A nanobody against a DUF721 domain-containing protein

The site on this DUF721 domain-containing protein, from a Candidatus Saccharibacteria bacterium, posed a problem of mixed chemistry. Its helices offered alanines, a leucine and a phenylalanine, but among and beside them lay lysines and acidic residues. A binder had to cover the nonpolar surface while leaving those charges either paired or in water.

The target sequence was: MSSSLADLLANRDFEEPAEMLAIKKFVHDAYQSEVEVQIRDSEIIVTTPSAALANTLRLKLPQLRKAAETEKKIVLRIR

The starting nanobody was: DVQLQASGGGSVQAGGSLRLSCVASQNITRFNELGWYRQVPGSQRERVALIYGSLTFYAGSVEGRFTISRDNAKNSIYLQMNNLKPEDSAVYYCRAKNSRSYWGQGTQVTVSS

Co-folded model of the target and the binder:
Amino acid sequence: MSSSLADLLANRDFEEPAEMLAIKKFVHDAYQSEVEVQIRDSEIIVTTPSAALANTLRLKLPQLRKAAETEKKIVLRIR
Amino acid sequence: DVQLQASGGGSVQAGGSLRLSCVASQNITRFNELGWYRQVPGSQRERVALIYGSLTFYAGSVEGRFTISRDNAKNSIYLQMNNLKPEDSAVYYCRAKNSRSYWGQGTQVTVSS
Repeated sequence: MSSSLADLLANRDFEEPAEMLAIKKFVHDAYQSEVEVQIRDSEIIVTTPSAALANTLRLKLPQLRKAAETEKKIVLRIR
Repeated sequence: DVQLQASGGGSVQAGGSLRLSCVASQNITRFNELGWYRQVPGSQRERVALIYGSLTFYAGSVEGRFTISRDNAKNSIYLQMNNLKPEDSAVYYCRAKNSRSYWGQGTQVTVSS
């Protein structure tokens, strides 16, 4: 019996990576805002709800990497 | 090369409390993730509590009832479980992670209604 997309999603591990949790907490605590985070092999993609937040976070990338305890490149996107 | 020994499980009635312990064979300050997971047979293992650096996180189903803590001097990680429910019945595993993950053997928690 072949797997469907629905079956794959139902069997998927939804454990949020520790880096994702740390980034979301940093942004929430500092700016009272929510971001989407995707962890990739060599980069972390942070999607913000506004250009203003993206610009603010661009200035804080070292602090954001420190909060996530990561050496990965952080890439900012706007939703 | 890191051994984790989980203990403190047992049987309690709903509303009761248990305290789980996990002793590491090496200094736990070497790890940036310390956590407790649980698994019911036939289901995926789920994270219930996490220490990541200076932060703590909990699964929504246990928040307010469970508390993760650490004692670096004893190389130990704890899970205080209060107001236990039958849904909390599972094998509980501790985890320590840096670049690699290390797991304990698990300790059974059984909560009867």

All structures and outcomes here were computed with a structural model, so they are plausible predictions that no measurement has verified. Numbering runs sequentially along each chain and follows no antibody scheme.

At the start, the binder's framework residues Tyr37 and Arg47, with Arg95 of CDR3, surrounded target Glu15, while CDR2 lay against the helices. Each mutant was made from the best design so far and compared with it.

The first mutant changed Tyr52 to Leu in CDR2. The tyrosine had rested on target Ala18, Glu19, Ala22, Ala68 and Glu69, hydrogen bonding to the Ala68 backbone. The mutant was predicted to bind far worse and could not be placed reliably. A shorter, branched side chain probably could not cover the surface that the ring had spanned.

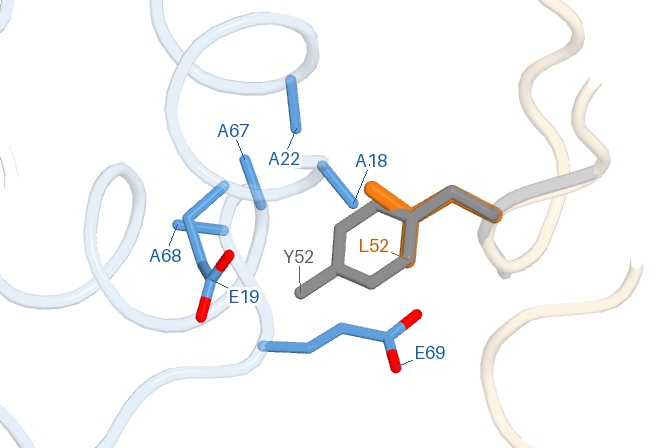
Tyr52 (gray) to Leu (orange), laid onto the earlier pose, with target residues including Ala18, Ala22 and Ala68 in blue. The close-ups each come from a single predicted structure, whose polar contacts are dashed; the text counts only contacts that most of the models share.

Next, Phe57 to Ile in CDR2 was paired with Arg95 to Asn. Phe57 had lain against target Leu21 and Lys25, and Arg95 had formed a salt bridge with target Glu15. The pair was predicted to destabilize the complex greatly, and no dependable pose emerged. Losing the ring, the charge or both could have been responsible.

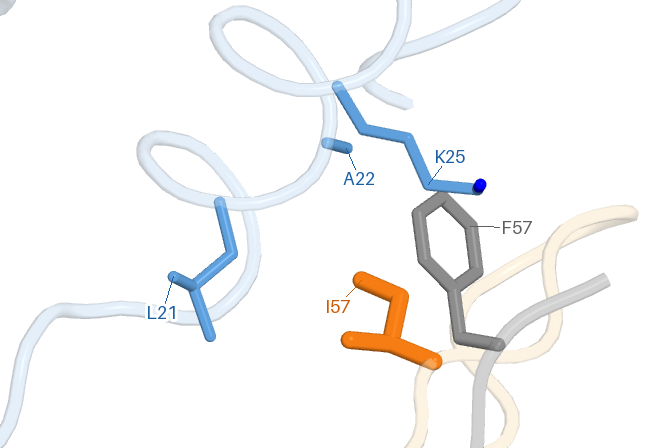
Phe57 to Ile, beside target Leu21, Ala22 and Lys25.

Glu33 to Gln in CDR1 came with Tyr52 to Trp. Glu33 had touched target Ala18, close to the like charge of Glu19, and Tyr52 had covered the alanine patch. Predicted binding was far worse, with the binder's position uncertain. The indole may have been too bulky, outweighing any relief of repulsion, although the two effects were not separated.

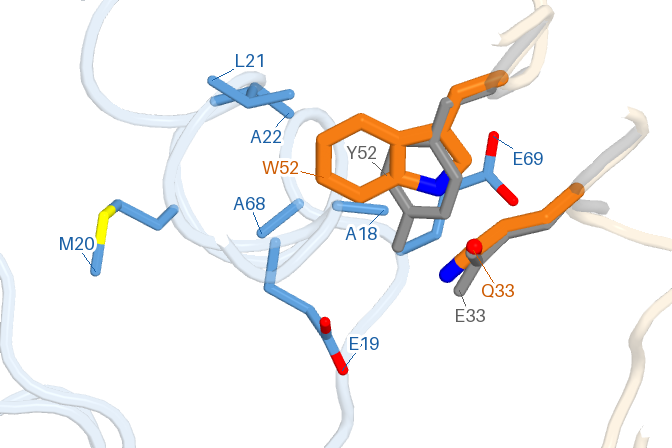
Tyr52 to Trp and Glu33 to Gln, laid onto the earlier pose near target Ala18, Glu19 and Ala22.

Arg30 to Ser and Leu34 to Met altered CDR1 residues that had no consistent contact with the target. The predicted stability of the complex was essentially unchanged, and neither was kept. The new side chains did not engage the target either, and although binder Glu33 no longer sat near target Glu19, this brought no evident gain.

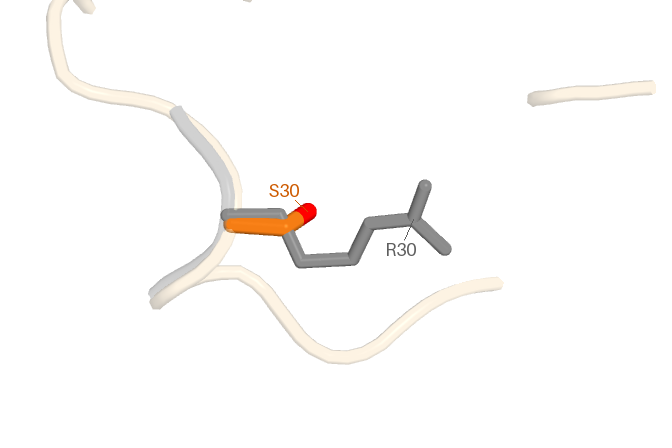
Arg30 to Ser, with the old binder laid onto the new pose and no target residue near enough to draw.

In CDR2, Leu50 to Met replaced a residue that had only grazed target Ala18 and Leu21. This mutant was predicted to bind about as well, so leucine stayed. Methionine settled against Ala18 while binder Glu33 lost its contact there and its proximity to target Glu19, perhaps an even exchange.

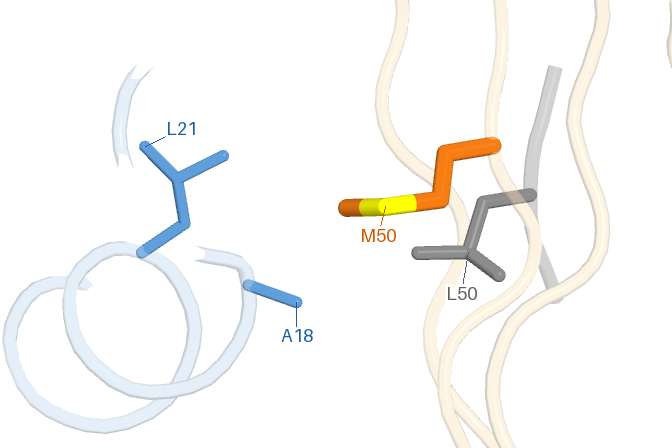
Leu50 to Met, beside target Ala18 and Leu21.

Further along CDR2 came Leu55 to Trp, where the leucine had leaned on target Ala22 and Lys25. The substitution was predicted to stabilize the complex and was carried forward. Tryptophan kept those contacts, reached target Phe26 and hydrogen bonded to the backbone of Ala67. The indole probably suited this spot because it offers both a broad nonpolar face and an NH donor.

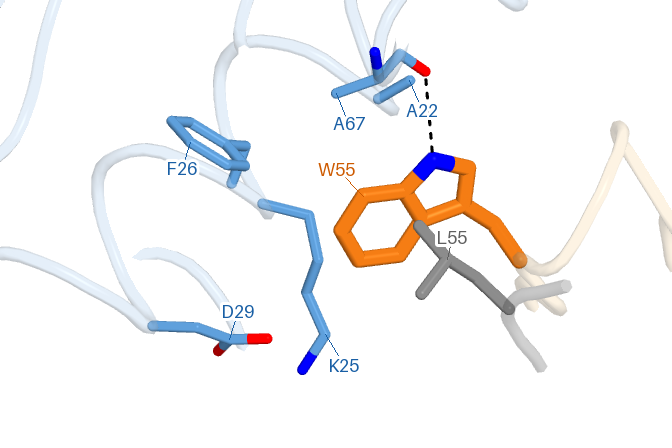
Leu55 to Trp, with target Ala22, Lys25, Phe26 and Ala67.

The following mutant combined Thr29 to Ser in CDR1 with Tyr52 to Phe. Thr29 had made no lasting contact, whereas Tyr52 had covered the alanine patch and bonded to the target's Ala68 backbone. It was predicted to bind better and became the best design so far. Phe52 retained all the packing without the hydrogen bond, and Ser29 stayed out of the interface. The hydroxyl may have cost more to remove from water than its bond repaid, though a contribution from Ser29 could not be excluded.

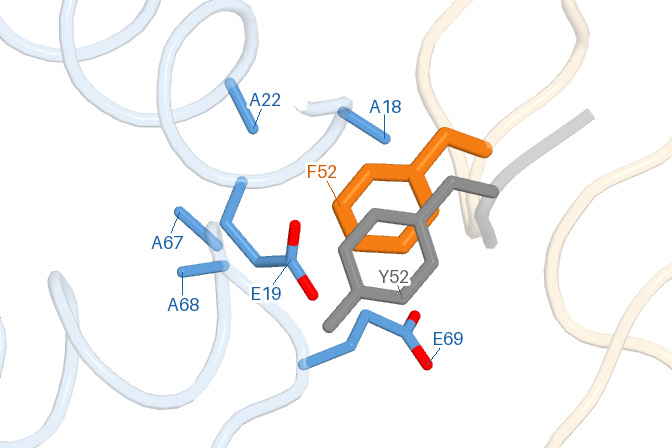
Tyr52 to Phe, among target Ala18, Glu19, Ala22, Ala68 and Glu69.

Leu50 to Trp and Phe52 to Trp were then made together. Leu50 by now rested on target Ala18, which also lay under the Phe52 ring. A large destabilization was predicted, and no convincing arrangement was found. Two indoles probably crowded this small patch.

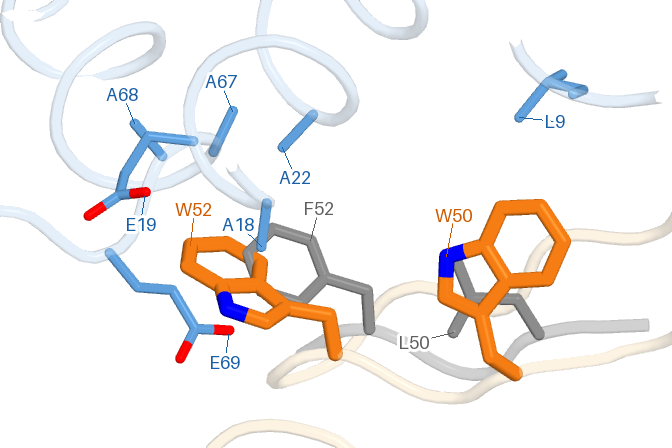
Phe52 to Trp and Leu50 to Trp, with target residues including Ala18, Ala22 and Ala68.

Another mutant combined Arg30 to Ser, Leu34 to Met, Ser54 to Lys and Trp55 to Leu. Arg30 and Leu34 had been outside the interface, Ser54 in CDR2 had brushed target Glu69, and Trp55 had contacted target Ala22, Lys25, Phe26 and Ala67. The prediction was for worse binding. The pose shifted, Lys54 found no steady partner, and Leu55 reached only Ala22 and Lys25. Loss of the indole was the likeliest cause, given the earlier single substitution there.

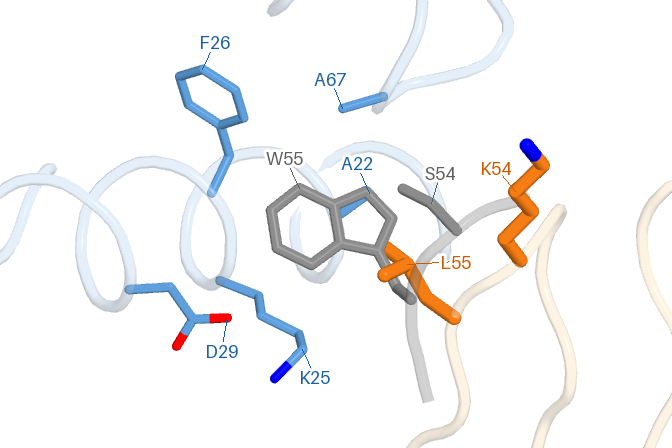
Trp55 to Leu and Ser54 to Lys, with target Ala22, Lys25, Phe26 and Ala67.

Gly53 to Asn added a side chain where CDR2 had only skimmed target Glu69. This was predicted to destabilize the complex severely. Asn53 packed against Glu69 and hydrogen bonded to it, but the binder shifted and Phe52 lost its own contact with that residue. In this background, the new bond apparently came at the expense of the overall fit.

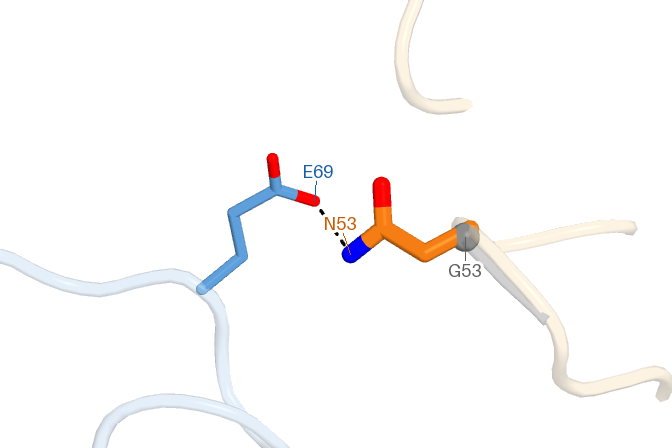
Gly53 to Asn near target Glu69, with the old binder laid onto the new pose.

Asn32 to Lys in CDR1, Gly53 to Asn, Ser54 to Lys and Ser101 to Asp in CDR3 arrived together. The first three positions had lightly touched target Glu69, and Ser101 had no regular contact. The combination was predicted to bind better, and all four were carried forward. Lys32 hydrogen bonded to the Glu69 backbone, while Asn53 lay against Glu69 and bonded to the backbone of target Lys66 and Ala67. Trp55 gave up its bond to Ala67, and neither Lys54 nor Asp101 engaged the target. Backbone carbonyls near a helix end are often free to accept hydrogen bonds, and the accompanying substitutions may have let Asn53 reach them. No single substitution could be given the credit.

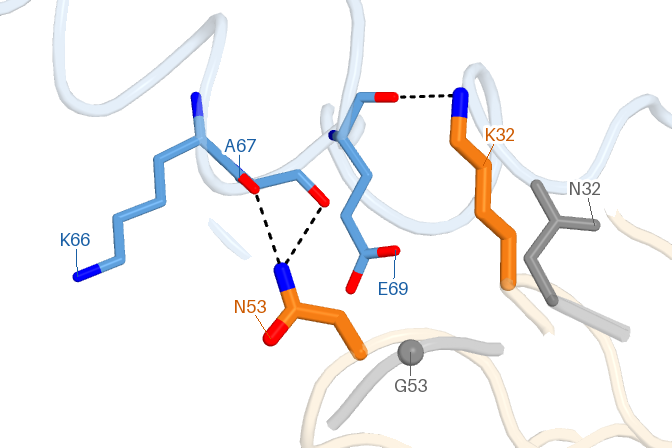
Gly53 to Asn and Asn32 to Lys, beside target Lys66, Ala67 and Glu69.

On that design, Trp55 to Leu was paired with Arg100 to Gly in CDR3. The tryptophan had still covered target Ala22, Lys25, Phe26 and Ala67, while Arg100 had no steady partner. Much worse binding was predicted. Leu55 touched only Lys25, and Gly100 remained clear of the target. Lost packing seemed the main cause, although glycine might also have loosened CDR3.

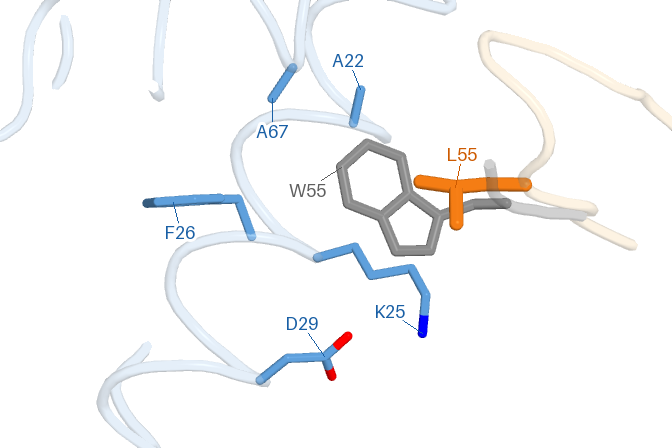
Trp55 to Leu, facing target Ala22, Lys25, Phe26 and Ala67.

Lys32 to Pro replaced the residue that had bonded to the backbone of target Glu69. It was predicted to destabilize the complex. Proline merely rested against Glu69, and a new hydrogen bond from binder Asn53 to that residue did not make up the difference. Proline has no donor to offer, which suggested that the lysine's bond or charge mattered.

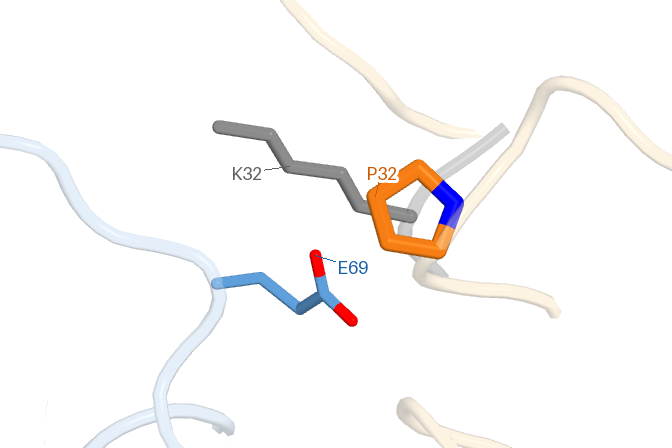
Lys32 to Pro, next to target Glu69.

Leu50 to Ile, Phe52 to Leu, Asn53 to Arg and Trp55 to Val changed much of CDR2. The original residues had together covered the target's alanines, reached Phe26 and bonded to the backbone of Lys66 and Ala67. The mutant was predicted to bind far worse. Without a trustworthy pose its contacts could not be read, but leucine at position 52 had already been costly alone.

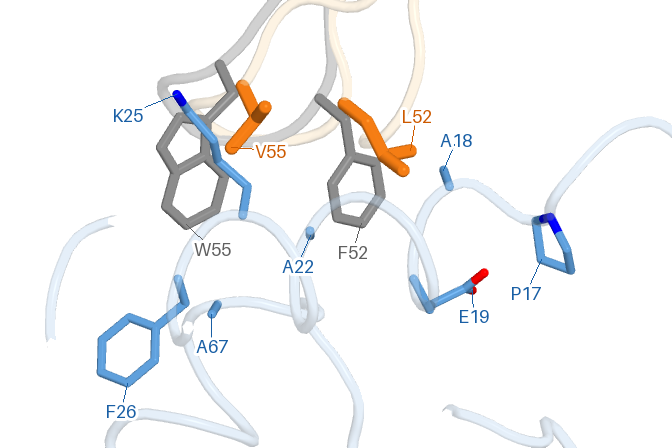
Phe52 to Leu and Trp55 to Val, laid onto the earlier pose with target Ala18, Ala22 and Phe26.

Glu33 to Gly, Phe52 to Leu, Phe57 to Tyr and Arg95 to Lys spanned all three CDRs. On the target, the old residues had respectively contacted Ala18, the alanine patch, Leu21 with Lys25, and Glu15. Strong destabilization was predicted, and the binding mode was left undefined. Leu52 was again a suspect, so little could be concluded about the other substitutions.

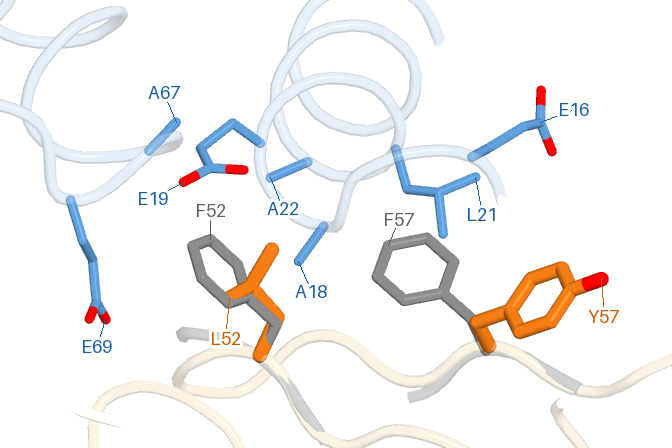
Phe52 to Leu and Phe57 to Tyr, laid onto the earlier pose near target Ala18, Leu21 and Ala22.

A further mutant carried Lys32 to His, Leu50 to Ile, Asn53 to Arg and Phe57 to Glu. Lys32 and Asn53 had bonded to the target backbone, Leu50 had touched target Ala18, and Phe57 had covered target Leu21 and Lys25. Predicted binding fell sharply, with no reliable placement. A carboxylate beside Leu21 could have been costly despite the nearby lysine, as could disturbing the backbone bonds.

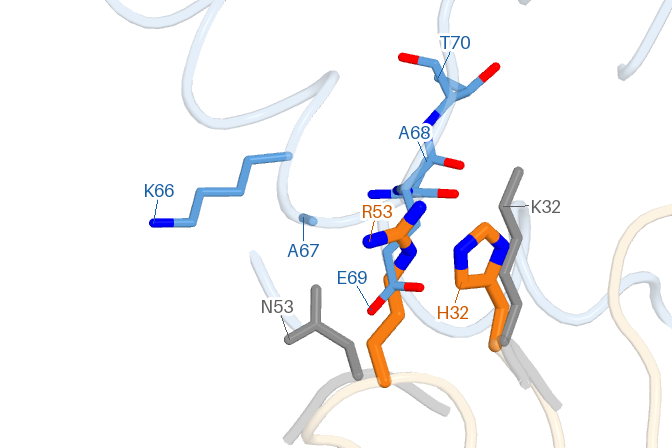
Asn53 to Arg and Lys32 to His, laid onto the earlier pose beside target Lys66, Ala67 and Glu69.

Phe52 to His exchanged the ring that lay across target Ala18, Glu19, Ala22, Ala68 and Glu69. This substitution was predicted to destabilize the complex greatly, and the binder found no well-defined position. Imidazole is smaller and more polar than a phenyl ring, and probably made a poor partner for the alanine methyl groups.

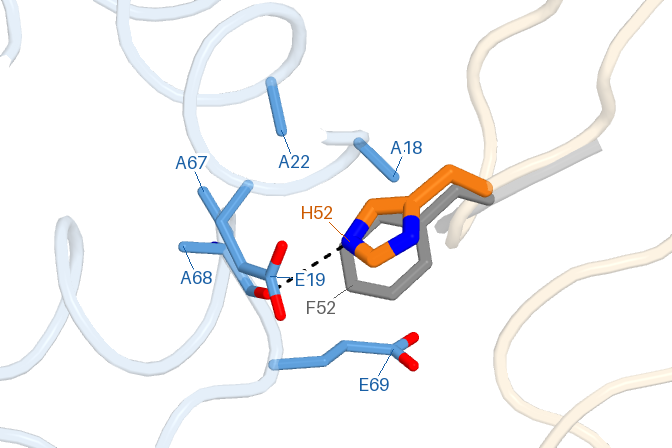
Phe52 to His, among target Ala18, Glu19, Ala22 and Ala68.

Lys32 to Tyr put an aromatic ring where lysine had bonded to the target's Glu69 backbone. The mutant was predicted to bind much worse. Tyr32 made no stable contact and the pose moved, separating binder Glu33 from target Ala18 and breaking the hydrogen bond between binder Tyr37 and target Glu15. The flexible, charged lysine may therefore have helped orient the whole binder.

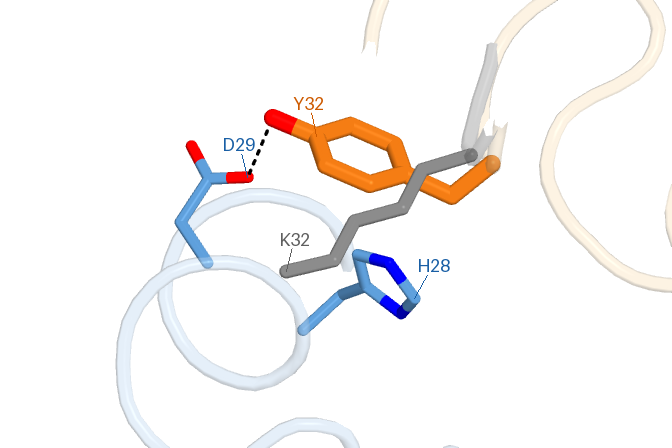
Lys32 to Tyr, with the old binder laid onto the new pose and target His28 and Asp29 drawn.

The best design overall carried Thr29 to Ser, Asn32 to Lys, Tyr52 to Phe, Gly53 to Asn, Ser54 to Lys, Leu55 to Trp and Ser101 to Asp. It was predicted to bind far better than the starting nanobody, through a confidently modelled interface.

Its sequence was: DVQLQASGGGSVQAGGSLRLSCVASQNISRFKELGWYRQVPGSQRERVALIFNKWTFYAGSVEGRFTISRDNAKNSIYLQMNNLKPEDSAVYYCRAKNSRDYWGQGTQVTVSS

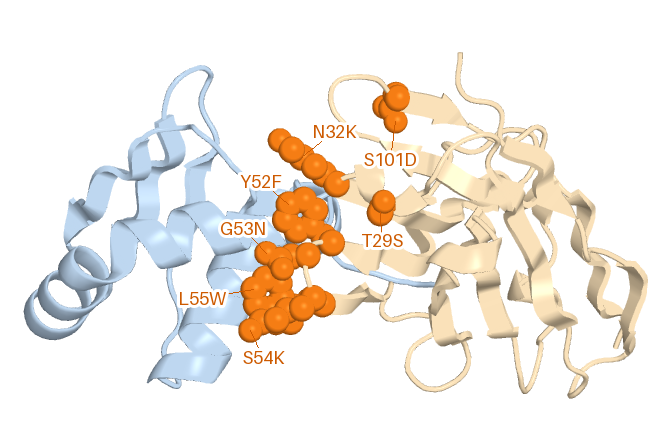
The whole final complex, with the target pale blue, the binder pale orange and the side chains that differ from the start as orange spheres.

Against this target, the predictions favored an aromatic CDR2 flanked by polar anchors. That meant binder Phe52 on the alanine patch, Trp55 reaching target Phe26 and Ala67, and Phe57 over target Leu21 and Lys25, with leucine or methionine at position 50. On one side, binder Tyr37, Arg47 and Arg95 held target Glu15, although these three, like Phe57, were never tested individually. On the other, the donors Lys32 and Asn53 met the target backbone at Lys66, Ala67 and Glu69, with Asn53 favored only alongside its companion substitutions. The predictions argued against leucine, histidine and probably tryptophan at binder position 52, a smaller aliphatic residue at 55, and proline or tyrosine at 32. They also gave little reason to pursue an extra hydrogen bond if it disturbed the packing of the aromatic rings.